# Designing a minibinder against a bacterial ester cyclase

A lone aspartate is the only charged residue in this site on a bacterial ester cyclase. The site also includes a largely hydrophobic helix, a loop with three consecutive glycines and a proline-containing tail.

Target sequence: MERFTSEFLPTGDPALARKFISPDVVMHFGGGTQQGRDMYLGIVAANMKAFPDLKWTVEDMRAEGDTVAIRYTMTGTHEGPFAGVEATGRAIRAESMAFYRLAHGKIVEERAQLDMLSILQQMGAIPAP

Starting binder, 63 residues: MKRYLVTLRYPDGQNPGKYYLVDMLAEFDENGRRVSVEMSVRPDDDDEPDPAFMVLKSVKELN

A model of the two together, with the target as the first chain:
Amino acid sequence: MERFTSEFLPTGDPALARKFISPDVVMHFGGGTQQGRDMYLGIVAANMKAFPDLKWTVEDMRAEGDTVAIRYTMTGTHEGPFAGVEATGRAIRAESMAFYRLAHGKIVEERAQLDMLSILQQMGAIPAP
Amino acid sequence: MKRYLVTLRYPDGQNPGKYYLVDMLAEFDENGRRVSVEMSVRPDDDDEPDPAFMVLKSVKELN
């Protein structure tokens, strides 16, 4: 998992995705389920387009059995469309947590939460007090 | 305190061409800190495609 976070996440490189991510990966995001490595790559690419300086900082990592849990700080500057919200130029900082299940050296399942309310607030999409 | 109903729309990966909505009822203090969140998920009867994986559909201030 450490090489996935240090090599793939910063780049979104499809060649690295084949190394770390199962073609049949299942992703649980936003209360629903997505499937497939191409979908995973598409989401990563869209996020990197919205935040070209996107950075995932590992704050905590725990492993037990075939499961790895990671807590991230996500940072970036909102310079492209995100969630249909046009670029604001604002700096964004949010916490994320993910559980990864591994099989045969690859991620086969991810369950993640990203603090979307905080991101939307920081973009100004939710009016600040 | 301020209360907002925030609605996000996602494609349903298990039903291609269908979508679901995530409603977040959020309460914020006067410094903008989140006091509480209640989240629920419901299918979207509208199947009009979005240009992005996830889209902010609405933000409604509540009393």

Every structure here was predicted, and every binding outcome was calculated from those models rather than measured. Each trial was built on the template, meaning the best design so far, and compared with it. Residues belong to the binder unless marked as the target's.

## The binder's sheet and flanking loops

Trial 1 combined Asp29Trp, in a loop, with Val55Leu, in strand 4, and was strongly disfavored by the calculation. The original residues only grazed target Pro129 and Ala83, respectively, yet the variant could not be placed reliably. Such light contacts do not explain so large a drop.

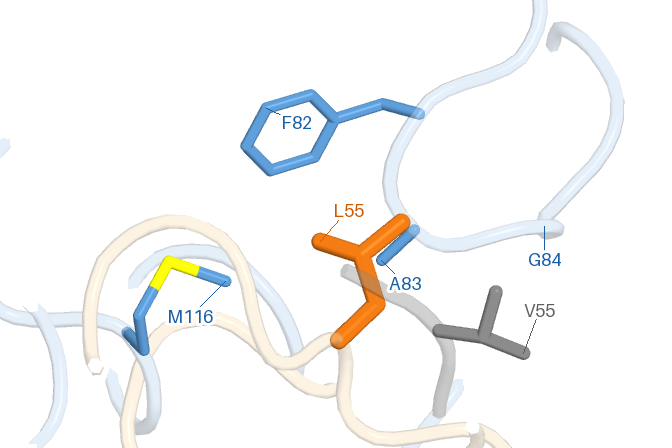
Val55Leu overlaid on the template's pose near target Phe82, Ala83 and Met116, with the old side chain gray, the new one orange and target residues blue. Only one of the repeated predictions is pictured each time, with dashes for its possible hydrogen bonds; only those that persist from model to model count as bonds in the text.

Trial 2 made Tyr10Val in strand 1 and Phe28Tyr in strand 2, leaving predicted binding about the same. Tyr10 had rested on target Gly30 and Phe28 on target Gln121, whereas their replacements only brushed the surface. Contacts elsewhere came and went, perhaps balancing out, and the template was kept.

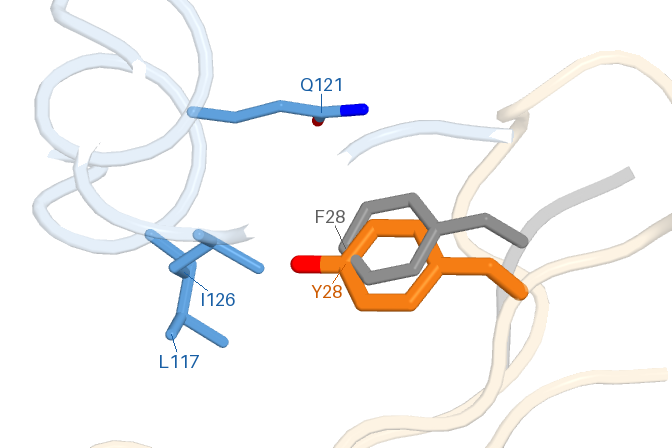
Phe28Tyr beside target Leu117, Gln121 and Ile126.

With Phe28Gln and the loop change Phe53Asp, trial 3 was predicted to bind worse. Phe28 had covered target Gln121, and Phe53 had lain against target Gln34 and Ile43. No dependable pose emerged, but swapping both rings for polar groups plausibly sacrificed hydrophobic burial.

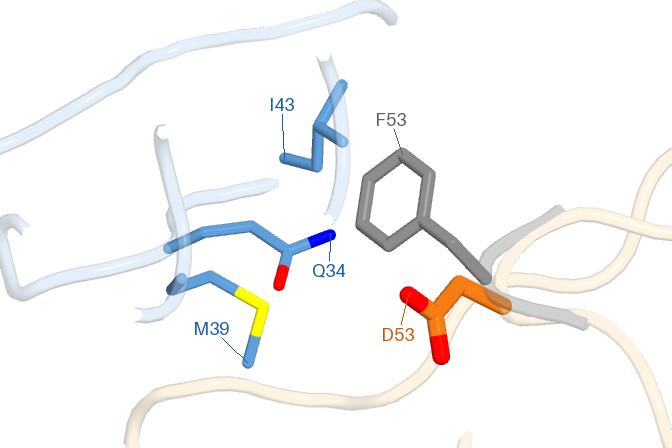
Phe53Asp beside target Gln34, Met39 and Ile43.

Trial 4 introduced Pro11Phe, Ala26Asp and Phe53Lys, and predicted binding was much weaker. In the template, the backbone of Pro11 in strand 1 hydrogen-bonded to target Gln34, and Ala26 in strand 2 touched target Leu117. The variant's placement was uncertain, though charges beside the target's nonpolar Leu117 and Ile43 could be costly.

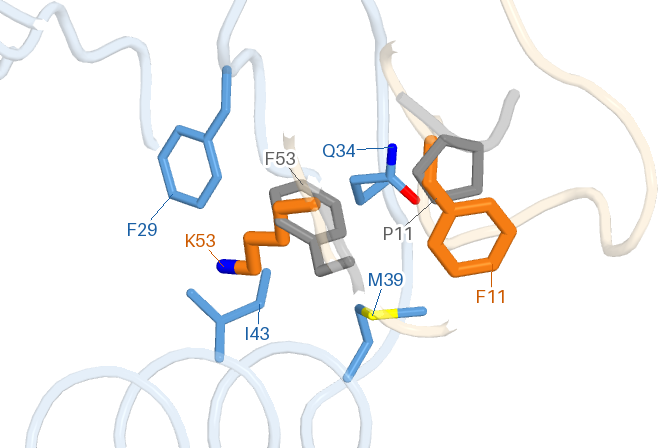
Phe53Lys and Pro11Phe overlaid on the template's pose near target Phe29, Gln34, Met39 and Ile43.

## The target's tail and glycine loop

Trial 5, with Tyr4Leu, Tyr10Gln and Met39Gln, was predicted to bind better. In strand 3, Met39 had lacked a steady partner, but Gln39 hydrogen-bonded to the backbone of target Gly30. Glycines leave their backbone accessible, which may suit an amide side chain.

In strand 1, Leu4 kept the tyrosine's packing against target Pro127 but lost its hydrogen bond there and its contact with target Ile126. Gln10 only skimmed target Phe29 and Gly30. No change was isolated, and all three entered the template.

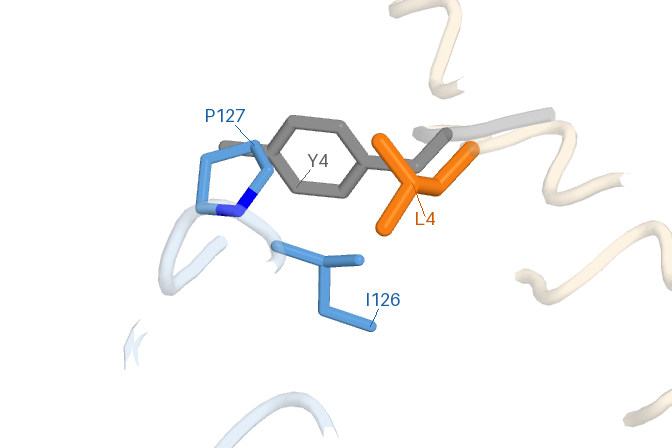
Tyr4Leu beside target Ile126 and Pro127.

Trial 6 tried Leu4Trp, Val41His and Phe53Leu, which the calculation disfavored. Trp4 reached target Ile126 as well as Pro127. However, His41 in strand 3 loosened the valine's contact with target Gly31, and Leu53 held target Ile43 but lost Gln34. These losses may have outweighed the larger ring's added reach.

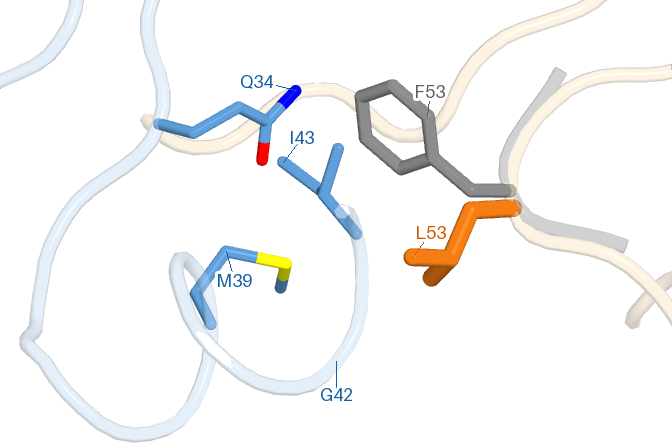
Phe53Leu beside target Gln34, Met39 and Ile43.

## Around target Asp115 and Thr33

The loop changes Gln14Pro and Arg34Ala made trial 7 far less likely to bind, by the model. Gln14 had leaned on target Thr33, and Arg34 had formed a salt bridge with target Asp115. No reliable complex was obtained. Alanine cannot pair with a charge, and proline may also have distorted its loop.

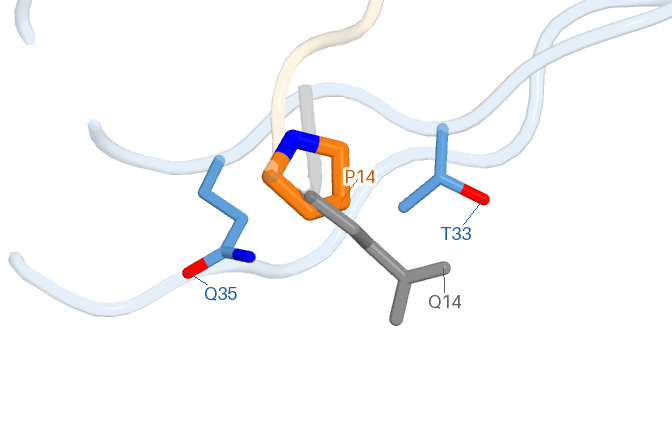
Gln14Pro beside target Thr33 and Gln35.

Trial 8 carried Pro11Ile, Phe28Asp and Arg34Lys and was predicted to bind much worse. Lysine preserved the charge facing target Asp115, yet the binder found no convincing position. Its shorter reach could matter, as could losing the Phe28 ring against target Gln121 and Pro129, or the proline's rigidity near target Gln34.

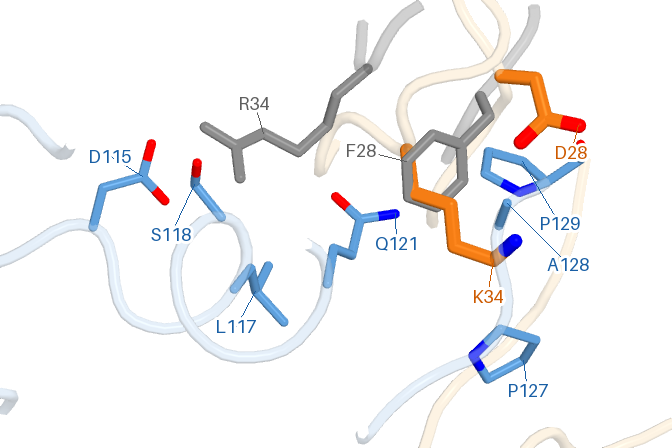
Arg34Lys and Phe28Asp overlaid on the template's pose near target Asp115, Gln121 and Pro129.

In trial 9, Arg34Leu and Leu56Asp sharply weakened predicted binding. Leu56, in strand 4, had packed against target Leu120 and shared a backbone hydrogen bond with target Ala83. The new pose was unresolved, but removing a salt bridge while putting a charge on a hydrophobic patch offers a likely explanation.

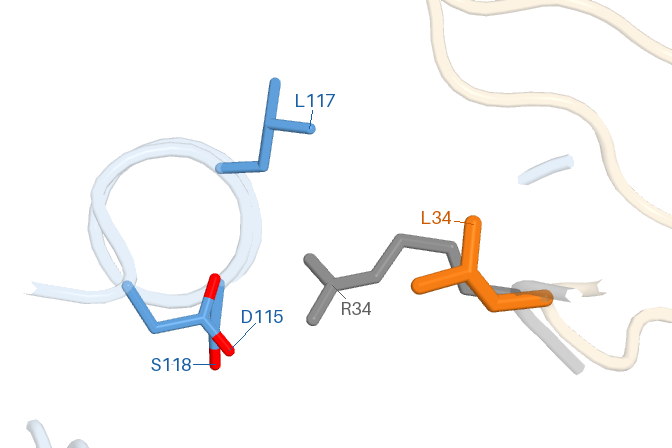
Arg34Leu overlaid on the template's pose near target Asp115, Leu117 and Ser118.

Trial 10 brought together Gly13His, Tyr20Asn and Phe28Ile and was heavily disfavored by the calculation. Loop residue Gly13 had paired backbone to backbone with target Thr33, while Tyr20 in strand 2 bonded to the backbone of target Gly32. Histidine might strain a turn that glycine allows, and Ile28 lacks a ring, but without a trustworthy pose the cause stayed open.

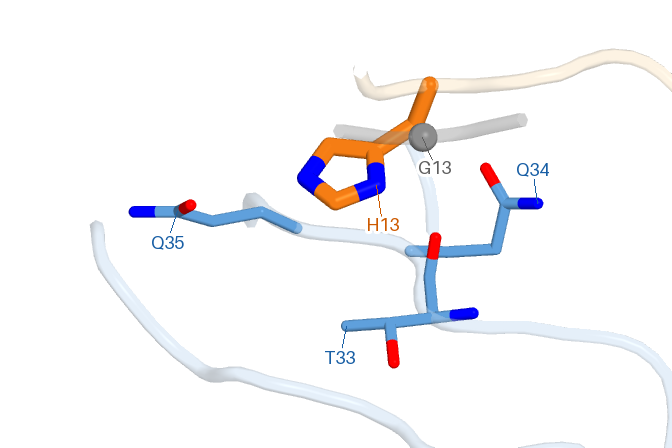
Gly13His beside target Thr33, Gln34 and Gln35.

## From target Leu120 across to Gln34

Trial 11 made Phe28Tyr, Asp29His and Leu56Tyr, and predicted binding was much stronger. Tyr56 kept the leucine's contacts with target Ala83 and Leu120 and extended to Val85 and Ile126, as a broad ring can on a nonpolar patch. Tyr28 hydrogen-bonded to target Gln121 and stayed against Pro129. His29, like the aspartate, had no consistent partner.

Phe28Tyr had also appeared in the neutral trial 2, so Tyr56 is a tempting explanation, though it was never tested alone. All three changes were carried forward.

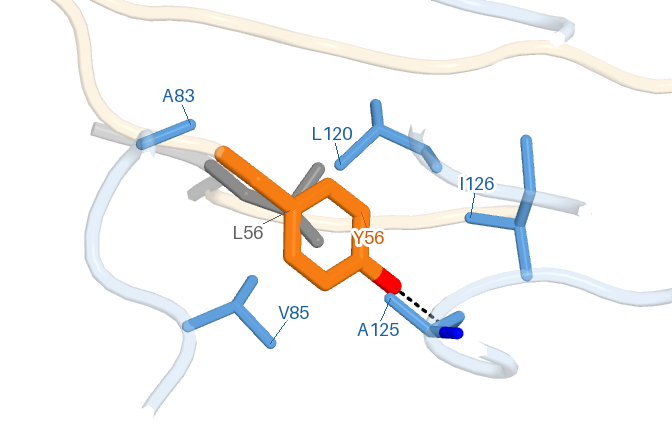
Leu56Tyr among target Ala83, Val85, Leu120, Ala125 and Ile126.

Pro11His and Tyr20Asn, in trial 12, were favored by the calculation. His11 retained the backbone hydrogen bond to target Gln34 and added one through its side chain. Tyr20 by then only grazed target Gly31, whereas Asn20 bonded to that residue's backbone.

Nearby, Gln10 gained hydrogen bonds to the backbone of target Gly31 and Gly32, while Gln39 lost its bond to target Gly30. The smaller Asn20 may have let this polar network rearrange. Both changes joined the template, so Tyr20Asn was acceptable here despite its presence in trial 10.

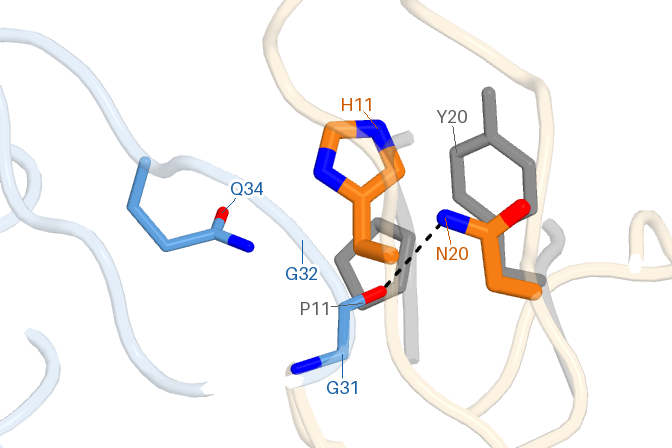
Pro11His and Tyr20Asn beside target Gly31, Gly32 and Gln34.

Trial 13 paired His11Arg with Phe53Asp and was predicted to bind worse. Arg11 kept only the backbone bond to target Gln34. Phe53 had nestled among target Phe29, Gln34, Met39 and Ile43, but Asp53 scarcely reached the last two. A short, charged side chain appears poorly matched to that mostly greasy surface.

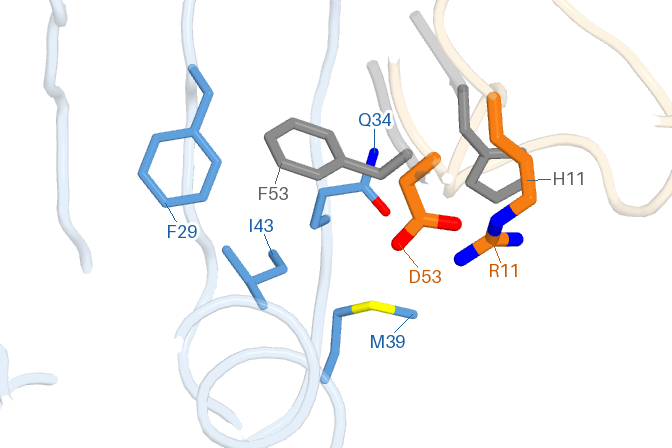
Phe53Asp and His11Arg near target Phe29, Gln34, Met39 and Ile43.

## Along the binder's first strand

Trial 14, Lys2Leu with Tyr28Glu, was far less likely to bind, by the model. Both original side chains had lain against target Pro129, and the variant had no well-defined placement. Aromatic rings stack well on proline, so glutamate may have been a poor substitute, although Lys2Leu could share the blame.

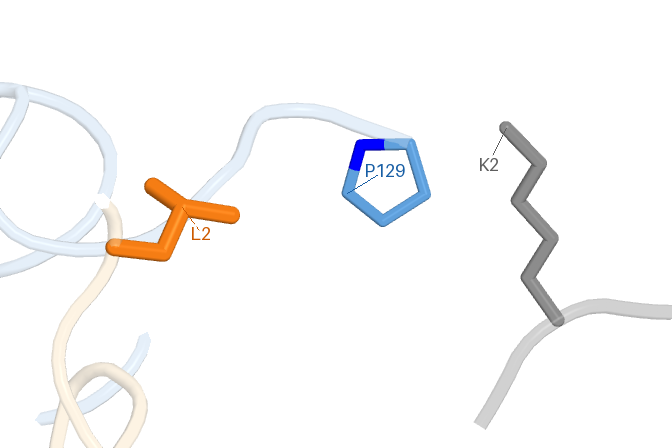
Lys2Leu overlaid on the template's pose near target Pro129.

Val6Ile and Leu8Ala, in trial 15, were together predicted to be very harmful. Ile6 touched target Leu117 and Ile126 just as valine had, but Ala8 fell short of the leucine's partner, target Met116. Leu4 also lost its hold on the target's tail, and Gln10 its bond to target Gly32. A gap at position 8 is the simplest reading, though crowding by Ile6 remains possible.

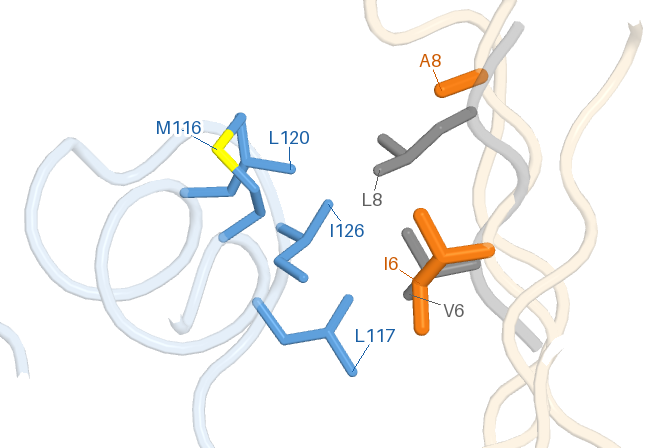
Val6Ile and Leu8Ala beside target Met116, Leu117, Leu120 and Ile126.

Trial 16 combined Gln10Val with the reversions His11Pro and Asn20Tyr, and predicted binding was weaker. Val10 could not reproduce the glutamine's hydrogen bonds to target Gly31 and Gly32. Pro11 kept only its backbone bond to target Gln34, and Tyr20 rested on target Gly32 without the asparagine's bond to Gly31. This supports the inference that the polar network mattered.

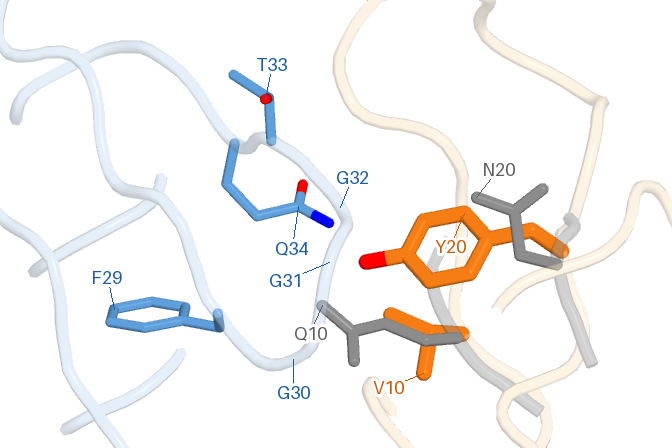
Gln10Val and Asn20Tyr beside the target segment from Phe29 to Gln34.

Trial 17 introduced Leu4Glu, Tyr56Trp and Glu61Ile, which the calculation strongly disfavored. Leu4 had contacted target Pro127 and Pro129, with Glu61 in strand 4 also against Pro127. Tyr56 had by then added a hydrogen bond to the backbone of target Ala125. The variant could not be positioned with confidence. Tryptophan's bulk and missing hydroxyl are possible causes, as is the new charge beside the prolines.

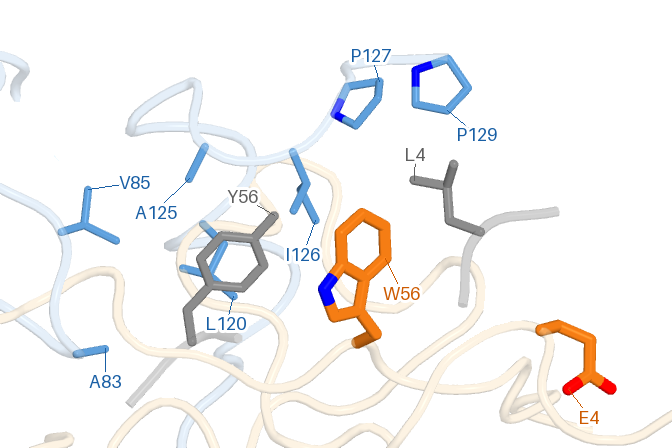
Tyr56Trp and Leu4Glu overlaid on the template's pose near target Val85, Leu120, Ala125, Pro127 and Pro129.

## The whole interface

The best design came from trial 12 and was predicted to bind far better than the start. It carried Tyr4Leu, Tyr10Gln, Pro11His, Tyr20Asn, Phe28Tyr, Asp29His, Met39Gln and Leu56Tyr.

Final sequence: MKRLLVTLRQHDGQNPGKYNLVDMLAEYHENGRRVSVEQSVRPDDDDEPDPAFMVYKSVKELN

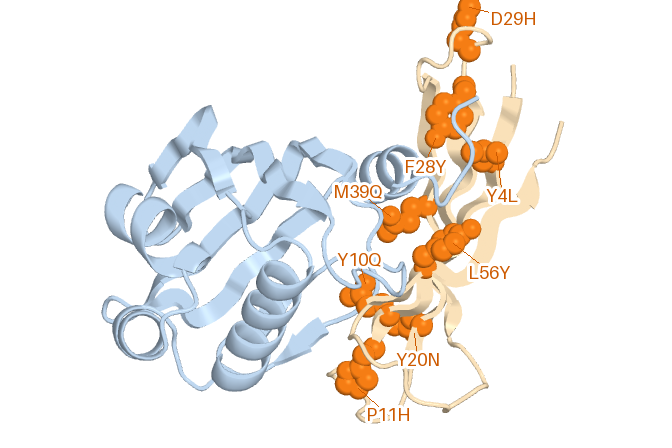
The final complex, with the target pale blue, the binder pale orange and side chains that differ from the start as orange spheres.

The predictions favor a hydrophobic center, with Val6, Leu8, Met24, Val37 and Met54 covering target Met116 and Leu117. Around it they favor rings: Tyr56 across target Val85, Leu120 and Ile126, Phe53 against target Phe29, Met39 and Ile43, and Tyr28 joining Leu4 on the target's tail.

At the polar edges they favor amides at positions 10 and 20 for the target's glycine loop, histidine at 11 for target Gln34, and keeping Gly13 by target Thr33 and Arg34 by target Asp115. They argue against shrinking Leu8, replacing Arg34, or placing charges at positions 4, 26, 28, 53 and 56. Because every trial combined changes, each of these single-position preferences remains an inference.